Q: The target is a SPOR domain-containing protein from Paracoccus, possibly just one domain of it: MAPVQQASVASGAPLVQIGAFDSGAIAESEWSRVSARYGELFSGKAPVVQEHKAGGRTFYRLRVAGFDNRDDARKFCAALIEAGTDCIPAVAK

The starting design is a 66-residue minibinder: QNEWEGWMFEFGEDRRDLDFKLAFARREIAELREMLATGAGDRRETERLLRAYQRRERRLERRLAQ

Structure prediction before any mutation:
Amino acid sequence: MAPVQQASVASGAPLVQIGAFDSGAIAESEWSRVSARYGELFSGKAPVVQEHKAGGRTFYRLRVAGFDNRDDARKFCAALIEAGTDCIPAVAK
Amino acid sequence: QNEWEGWMFEFGEDRRDLDFKLAFARREIAELREMLATGAGDRRETERLLRAYQRRERRLERRLAQ
Repeated sequence: MAPVQQASVASGAPLVQIGAFDSGAIAESEWSRVSARYGELFSGKAPVVQEHKAGGRTFYRLRVAGFDNRDDARKFCAALIEAGTDCIPAVAK
Repeated sequence: QNEWEGWMFEFGEDRRDLDFKLAFARREIAELREMLATGAGDRRETERLLRAYQRRERRLERRLAQ
């Protein structure tokens, strides 16, 4: 079964978004790449791939769950940003 | 709600995408400065985070100026 899934986190839970891709498979591949490359940073984190539609196009957002609070997500994003990877804090709906 | 949260990693990034990223970076900077002013959190870590987001802000500003 493909590991593309909707977020199952509580509304308001802190997330980050690290990319958006044309397919869930690409998002899954990117998760595997970054989580392996930054293994310690991603310890205890889980992918959340969400379908998003904008401008008549469909994208798959690669989000990361597993943060206790906004400060935790901020630290995670800062580490990725310094390593050259995009990261934006977000919250679960 | 926020349709632009679905950012793409593609050549020729959308200007709206850059604006969203810049606004978030500035919000983080403001919050980190407040934490320093009030003594909330670990000072050295907060300063490190502030510098990281300030560097991101500068990079985004340069891309928007192109």

What is the site like?

A: The target offers a helical face running from Arg70 to Glu82, beside strand residues such as Phe21, Ile88 and Pro89 and a loop bearing Asp86. It mixes charged and hydrophobic side chains. All structures and outcomes here are computed, not measured, with each effect coming from a comparison of predicted interfaces. The starting design is the first baseline, and the model cannot place it reliably on the target.

Q: What does alanine in place of the binder's Gln1 do?

A: This loop residue has no dependable contacts to begin with. Predicted binding is about the same, and the baseline stays. Trimming the chain's tip leaves the placement uncertain.

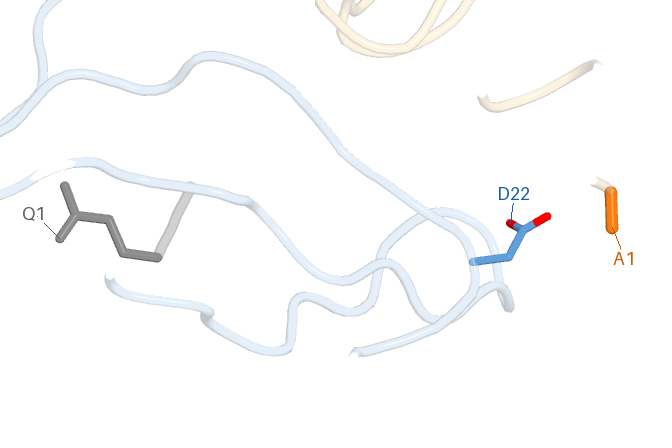
Alanine in place of Gln1 near target Asp22, with the old binder laid onto the new pose; old side chains are gray, new ones orange and target residues blue. Here and below, any dashes link polar atoms that lie close in one sampled model; the discussion ignores those that don't recur across predictions.

Q: And methionine in place of Phe24?

A: Phe24, in the binder's first helix, also has no established partner. The modelled interface improves, and this becomes the baseline. The binder now takes a defined position, with Met24 against target Ile88. A flexible hydrophobic chain may fit there more easily than a rigid ring.

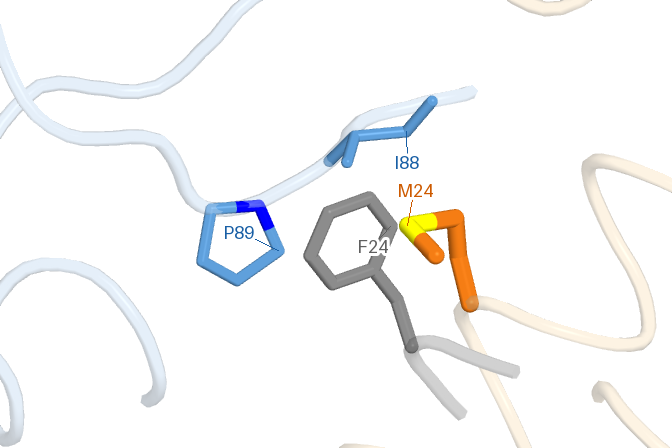
Methionine in place of Phe24, with target Ile88 and Pro89.

Q: What about arginine in place of Glu31?

A: On the same helix, Glu31 forms salt bridges with target Arg70 and Arg74. The variant is far less likely to bind, by the model, and is discarded. It has no reliable pose, probably because a positive charge now faces two others.

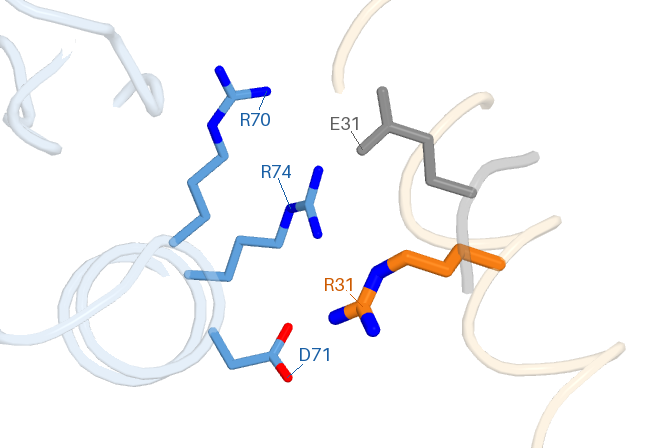
Arginine in place of Glu31, with target Arg70, Asp71 and Arg74.

Q: How does asparagine in place of Arg27 fare?

A: Arg27, a turn earlier, hydrogen-bonds to the backbone of target Pro89 but lies near the like charge of target Arg70. The predicted effect is strongly negative, so Arg27 stays. The binder loses its defined placement, suggesting that arginine's reach matters more than the repulsion.

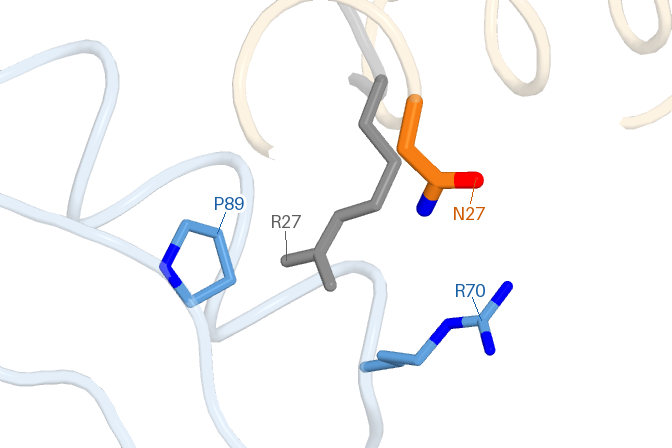
Asparagine in place of Arg27, with target Arg70 and Pro89.

Q: What happens with proline in place of Glu10?

A: Glu10 lies in the binder's opening loop, with no persistent target contact. The variant outperforms in silico and becomes the baseline, keeping Met24. Pro10 rests against target Asp22, Arg57 and Phe59. Its ring may help both by supplying nonpolar surface and by stiffening the loop.

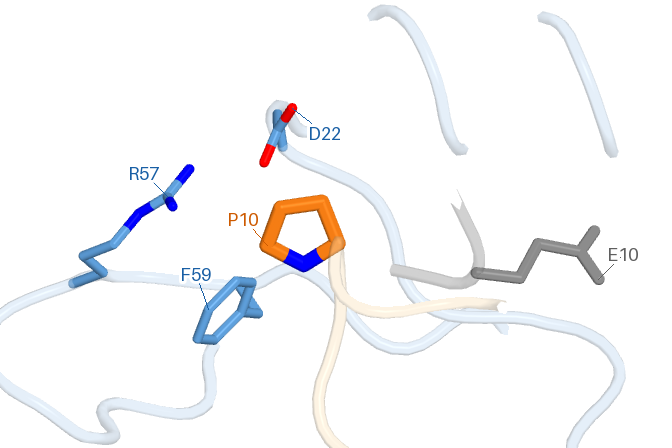
Proline in place of Glu10, with target Asp22, Arg57 and Phe59, the old binder laid onto the new pose.

Q: And asparagine in place of Glu28?

A: From the first helix, Glu28 pairs with target Arg70 and Arg74 and touches Pro89. The modelled interface deteriorates sharply, and the mutation is dropped. No dependable pose remains, plausibly because the shorter, neutral amide cannot form those salt bridges.

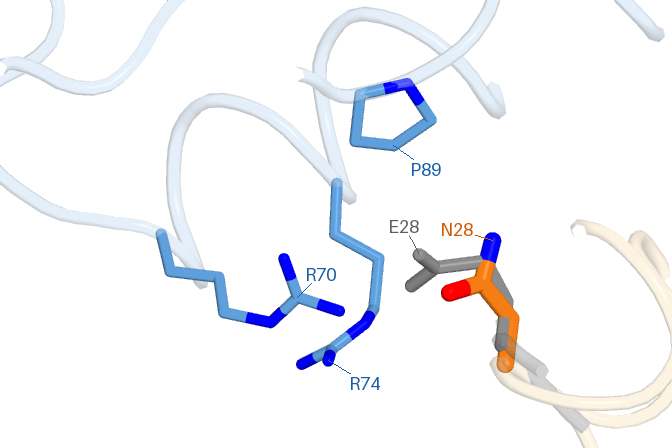
Asparagine in place of Glu28, laid onto the earlier design's pose, with target Arg70, Arg74 and Pro89.

Q: What about alanine in place of Glu34?

A: Farther along that helix, Glu34 makes no lasting contact with the target. The predicted effect is neutral, leaving the baseline unchanged. Ala34 finds no partner either, so the position appears to lie outside the interface.

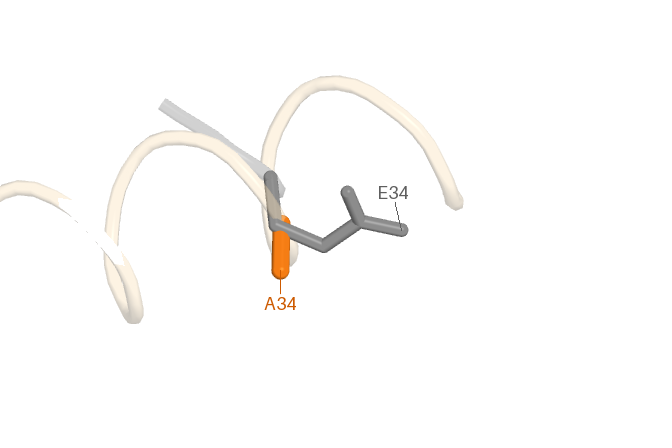
Alanine in place of Glu34, with no target residue close enough to draw.

Q: What does phenylalanine in place of Arg56 do?

A: Arg56, in the binder's second helix, lies against target Ile81 and forms a salt bridge with Asp86. The mutation is predicted to strengthen binding and joins Met24 and Pro10 in the baseline. Phe56 packs against both target residues, and the binder shifts. Its Trp7 meets target Phe21 and its Glu45 pairs with target Lys75, although its Arg16 approaches the like-charged target Arg57. Hydrophobic cover for Ile81 seems worth more than the lost bridge, though the shift may contribute.

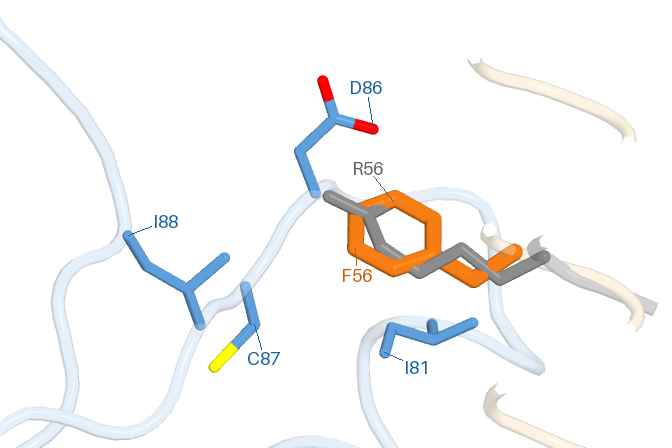
Phenylalanine in place of Arg56, with target Ile81, Asp86, Cys87 and Ile88.

Q: How about arginine in place of Tyr53?

A: Tyr53, also in the second helix, contacts target Arg74, Ala78, Ile81 and Pro89 and hydrogen-bonds to the Arg74 backbone. This variant underperforms badly in silico, so tyrosine stays. Arg53 keeps Ile81 and Pro89 and bonds to the backbone of target Cys87, but the binder moves, losing contacts with target Phe21, Lys75 and Glu82. A charged chain probably fills this largely nonpolar hollow poorly.

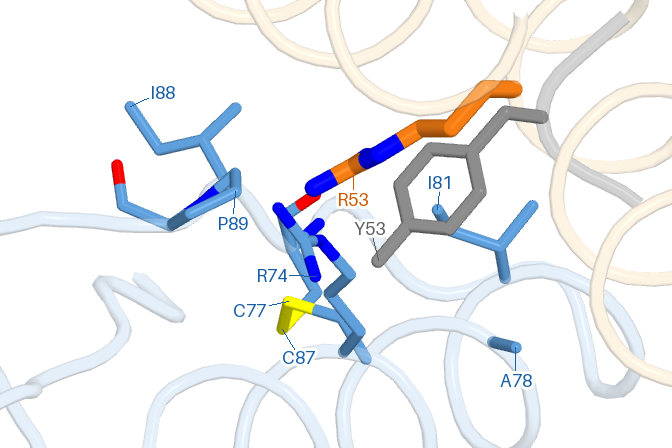
Arginine in place of Tyr53, with target Arg74, Ala78, Ile81, Cys87 and Pro89.

Q: And leucine in place of Phe56?

A: Phe56 covers target Ile81 and Asp86. The model sees little difference, and the baseline keeps phenylalanine. Leu56 touches the same pair, while a shift trades contacts with target Phe21 and Glu82 for others with Gln17, Ala54 and Phe59. Hydrophobic bulk appears sufficient here, aromatic or not.

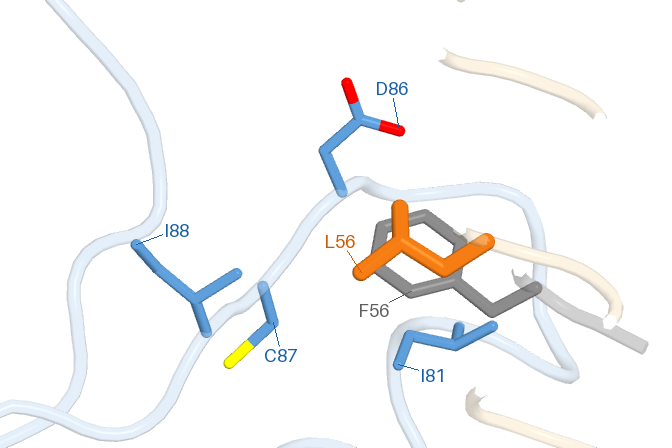
Leucine in place of Phe56, with target Ile81, Asp86, Cys87 and Ile88.

Q: What follows from serine in place of Arg55?

A: Arg55 reaches from the second helix to form a salt bridge with target Glu82. Predicted binding hardly changes, and the baseline stands. Ser55 has no regular partner; binder Ala52 gains target Ala78, and binder Trp7 leaves target Phe21. The bridge seems dispensable, perhaps because water competes for both charges.

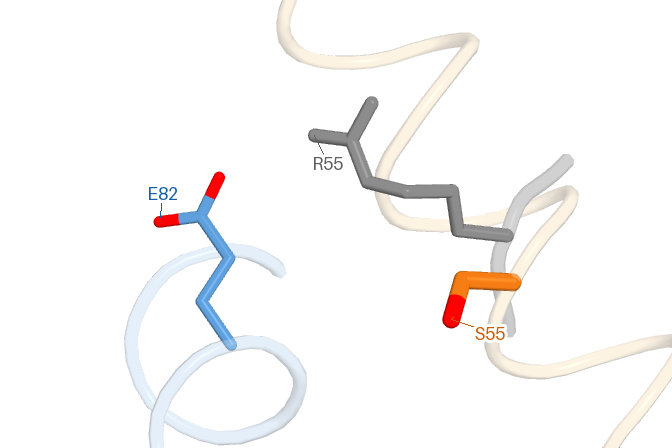
Serine in place of Arg55, with target Glu82.

Q: What about glutamate in place of Arg63?

A: Near the end of the second helix, Arg63 pairs with target Asp86. The mutation is predicted to weaken binding and is not kept. Glu63 makes no stable contact, and the pose moves: binder Arg59 loses its hydrogen bond to the backbone of target Ile81, and binder Trp7 swaps target Phe21 for Ile88. Turning attraction to Asp86 into repulsion is the likely cause.

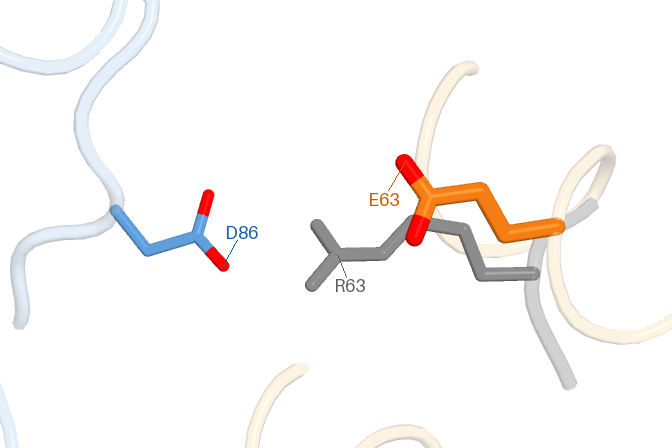
Glutamate in place of Arg63, with target Asp86.

Q: How does glutamine in place of Tyr53 do?

A: The baseline's tyrosine spans target Arg74, Ala78, Ile81 and Pro89. By the model, the variant is much less likely to bind, and it is set aside. Gln53 only grazes Ile81, and the shifted binder loses the bridge from its Glu45 to target Lys75. A smaller polar chain apparently cannot replace the ring's broad surface.

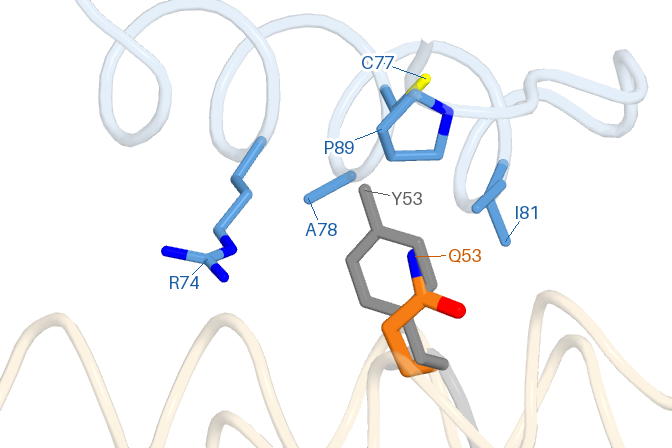
Glutamine in place of Tyr53, with target Arg74, Ala78, Ile81 and Pro89.

Q: And methionine in place of Phe20?

A: Phe20, in the first helix, leans on target Ile88. The two designs perform about equally in silico, so Phe20 remains. Met20 preserves that contact, although binder Trp7 loses target Phe21. Either hydrophobic side chain seems adequate.

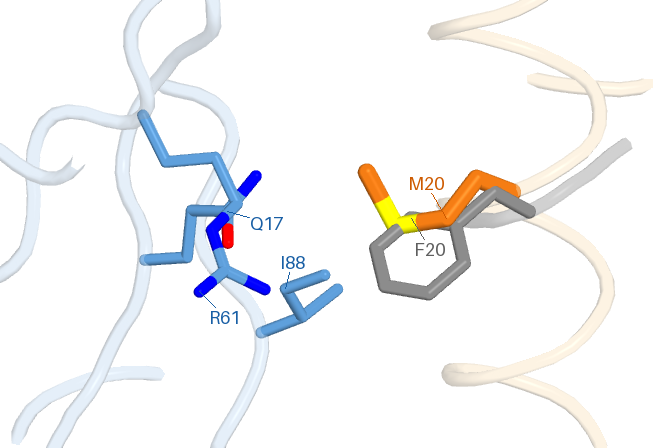
Methionine in place of Phe20, with target Gln17, Arg61 and Ile88.

Q: What about methionine in place of Tyr53?

A: Here the mutation removes the ring that touches four target residues and the hydroxyl available for hydrogen bonding. The predicted effect is negative, though milder than with arginine or glutamine, and the baseline holds. Met53 retains target Ile81 and Pro89 but loses Ala78 and Arg74, including the backbone bond. Nonpolar character probably recovers part of what tyrosine provides.

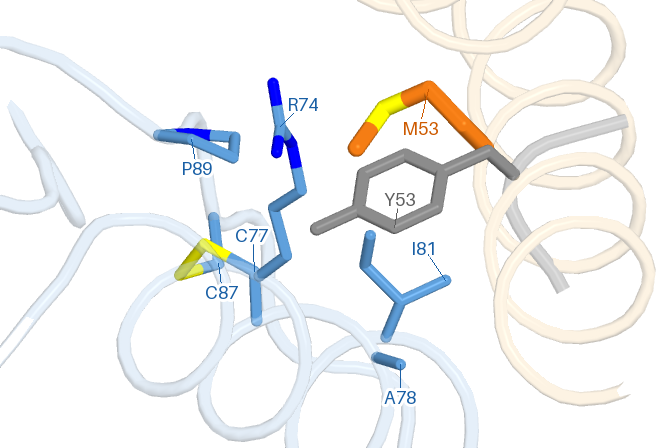
Methionine in place of Tyr53, with target Arg74, Ala78, Ile81 and Pro89.

Q: What does lysine in place of Glu28 do?

A: In the baseline, Glu28 still bridges target Arg70 and Arg74 beside Pro89. The modelled interface deteriorates greatly, and glutamate is retained. Lys28 still touches Pro89, but both bridges vanish and the pose shifts. Together with the asparagine round, this points to a need for negative charge.

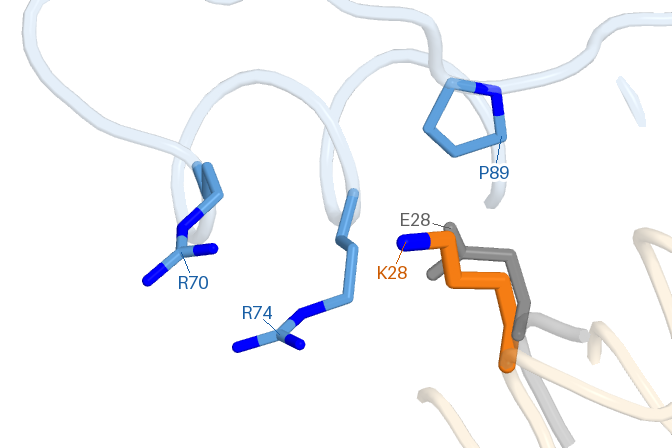
Lysine in place of Glu28, with target Arg70, Arg74 and Pro89.

Q: Which design comes out best overall?

A: The baseline carrying Pro10, Met24 and Phe56 is far more likely to bind than the start, by the model, and its interface is confidently predicted. Pro10 no longer shows a steady target contact there, so its initial packing may not explain any lasting benefit.

Its sequence is: QNEWEGWMFPFGEDRRDLDFKLAMARREIAELREMLATGAGDRRETERLLRAYQRFERRLERRLAQ

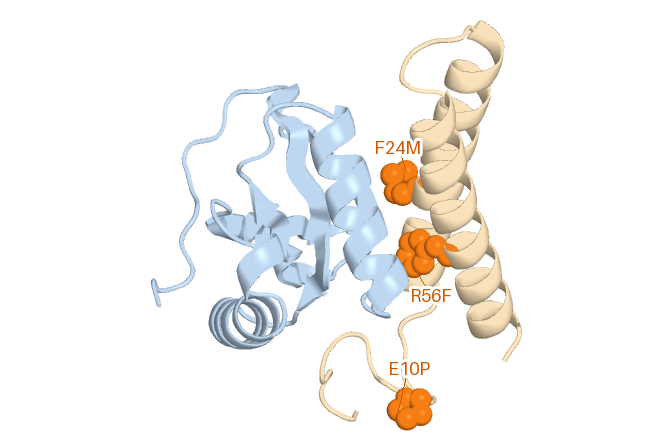
The final complex, with the target pale blue, the binder pale orange and side chains that differ from the start as orange spheres.

Q: What does this target want from a binder?

A: The predictions favor acidic side chains at binder positions 28 and 31, facing target Arg70 and Arg74, with arginine retained at 27. They favor tyrosine at 53, combining broad packing with a backbone hydrogen bond, and proline in the loop at 10. Hydrophobic residues suit the target's isoleucines: methionine at 24 and phenylalanine or methionine at 20 for Ile88, and phenylalanine or leucine at 56 for Ile81. Arginine at 63 complements target Asp86, while binder positions 1, 34 and 55 tolerate the smaller residues tried.

The changes to avoid, by the model, are positive charge at 28 or 31, asparagine at 27 or 28, negative charge at 63, and giving up the tyrosine at 53, especially for a polar or charged chain.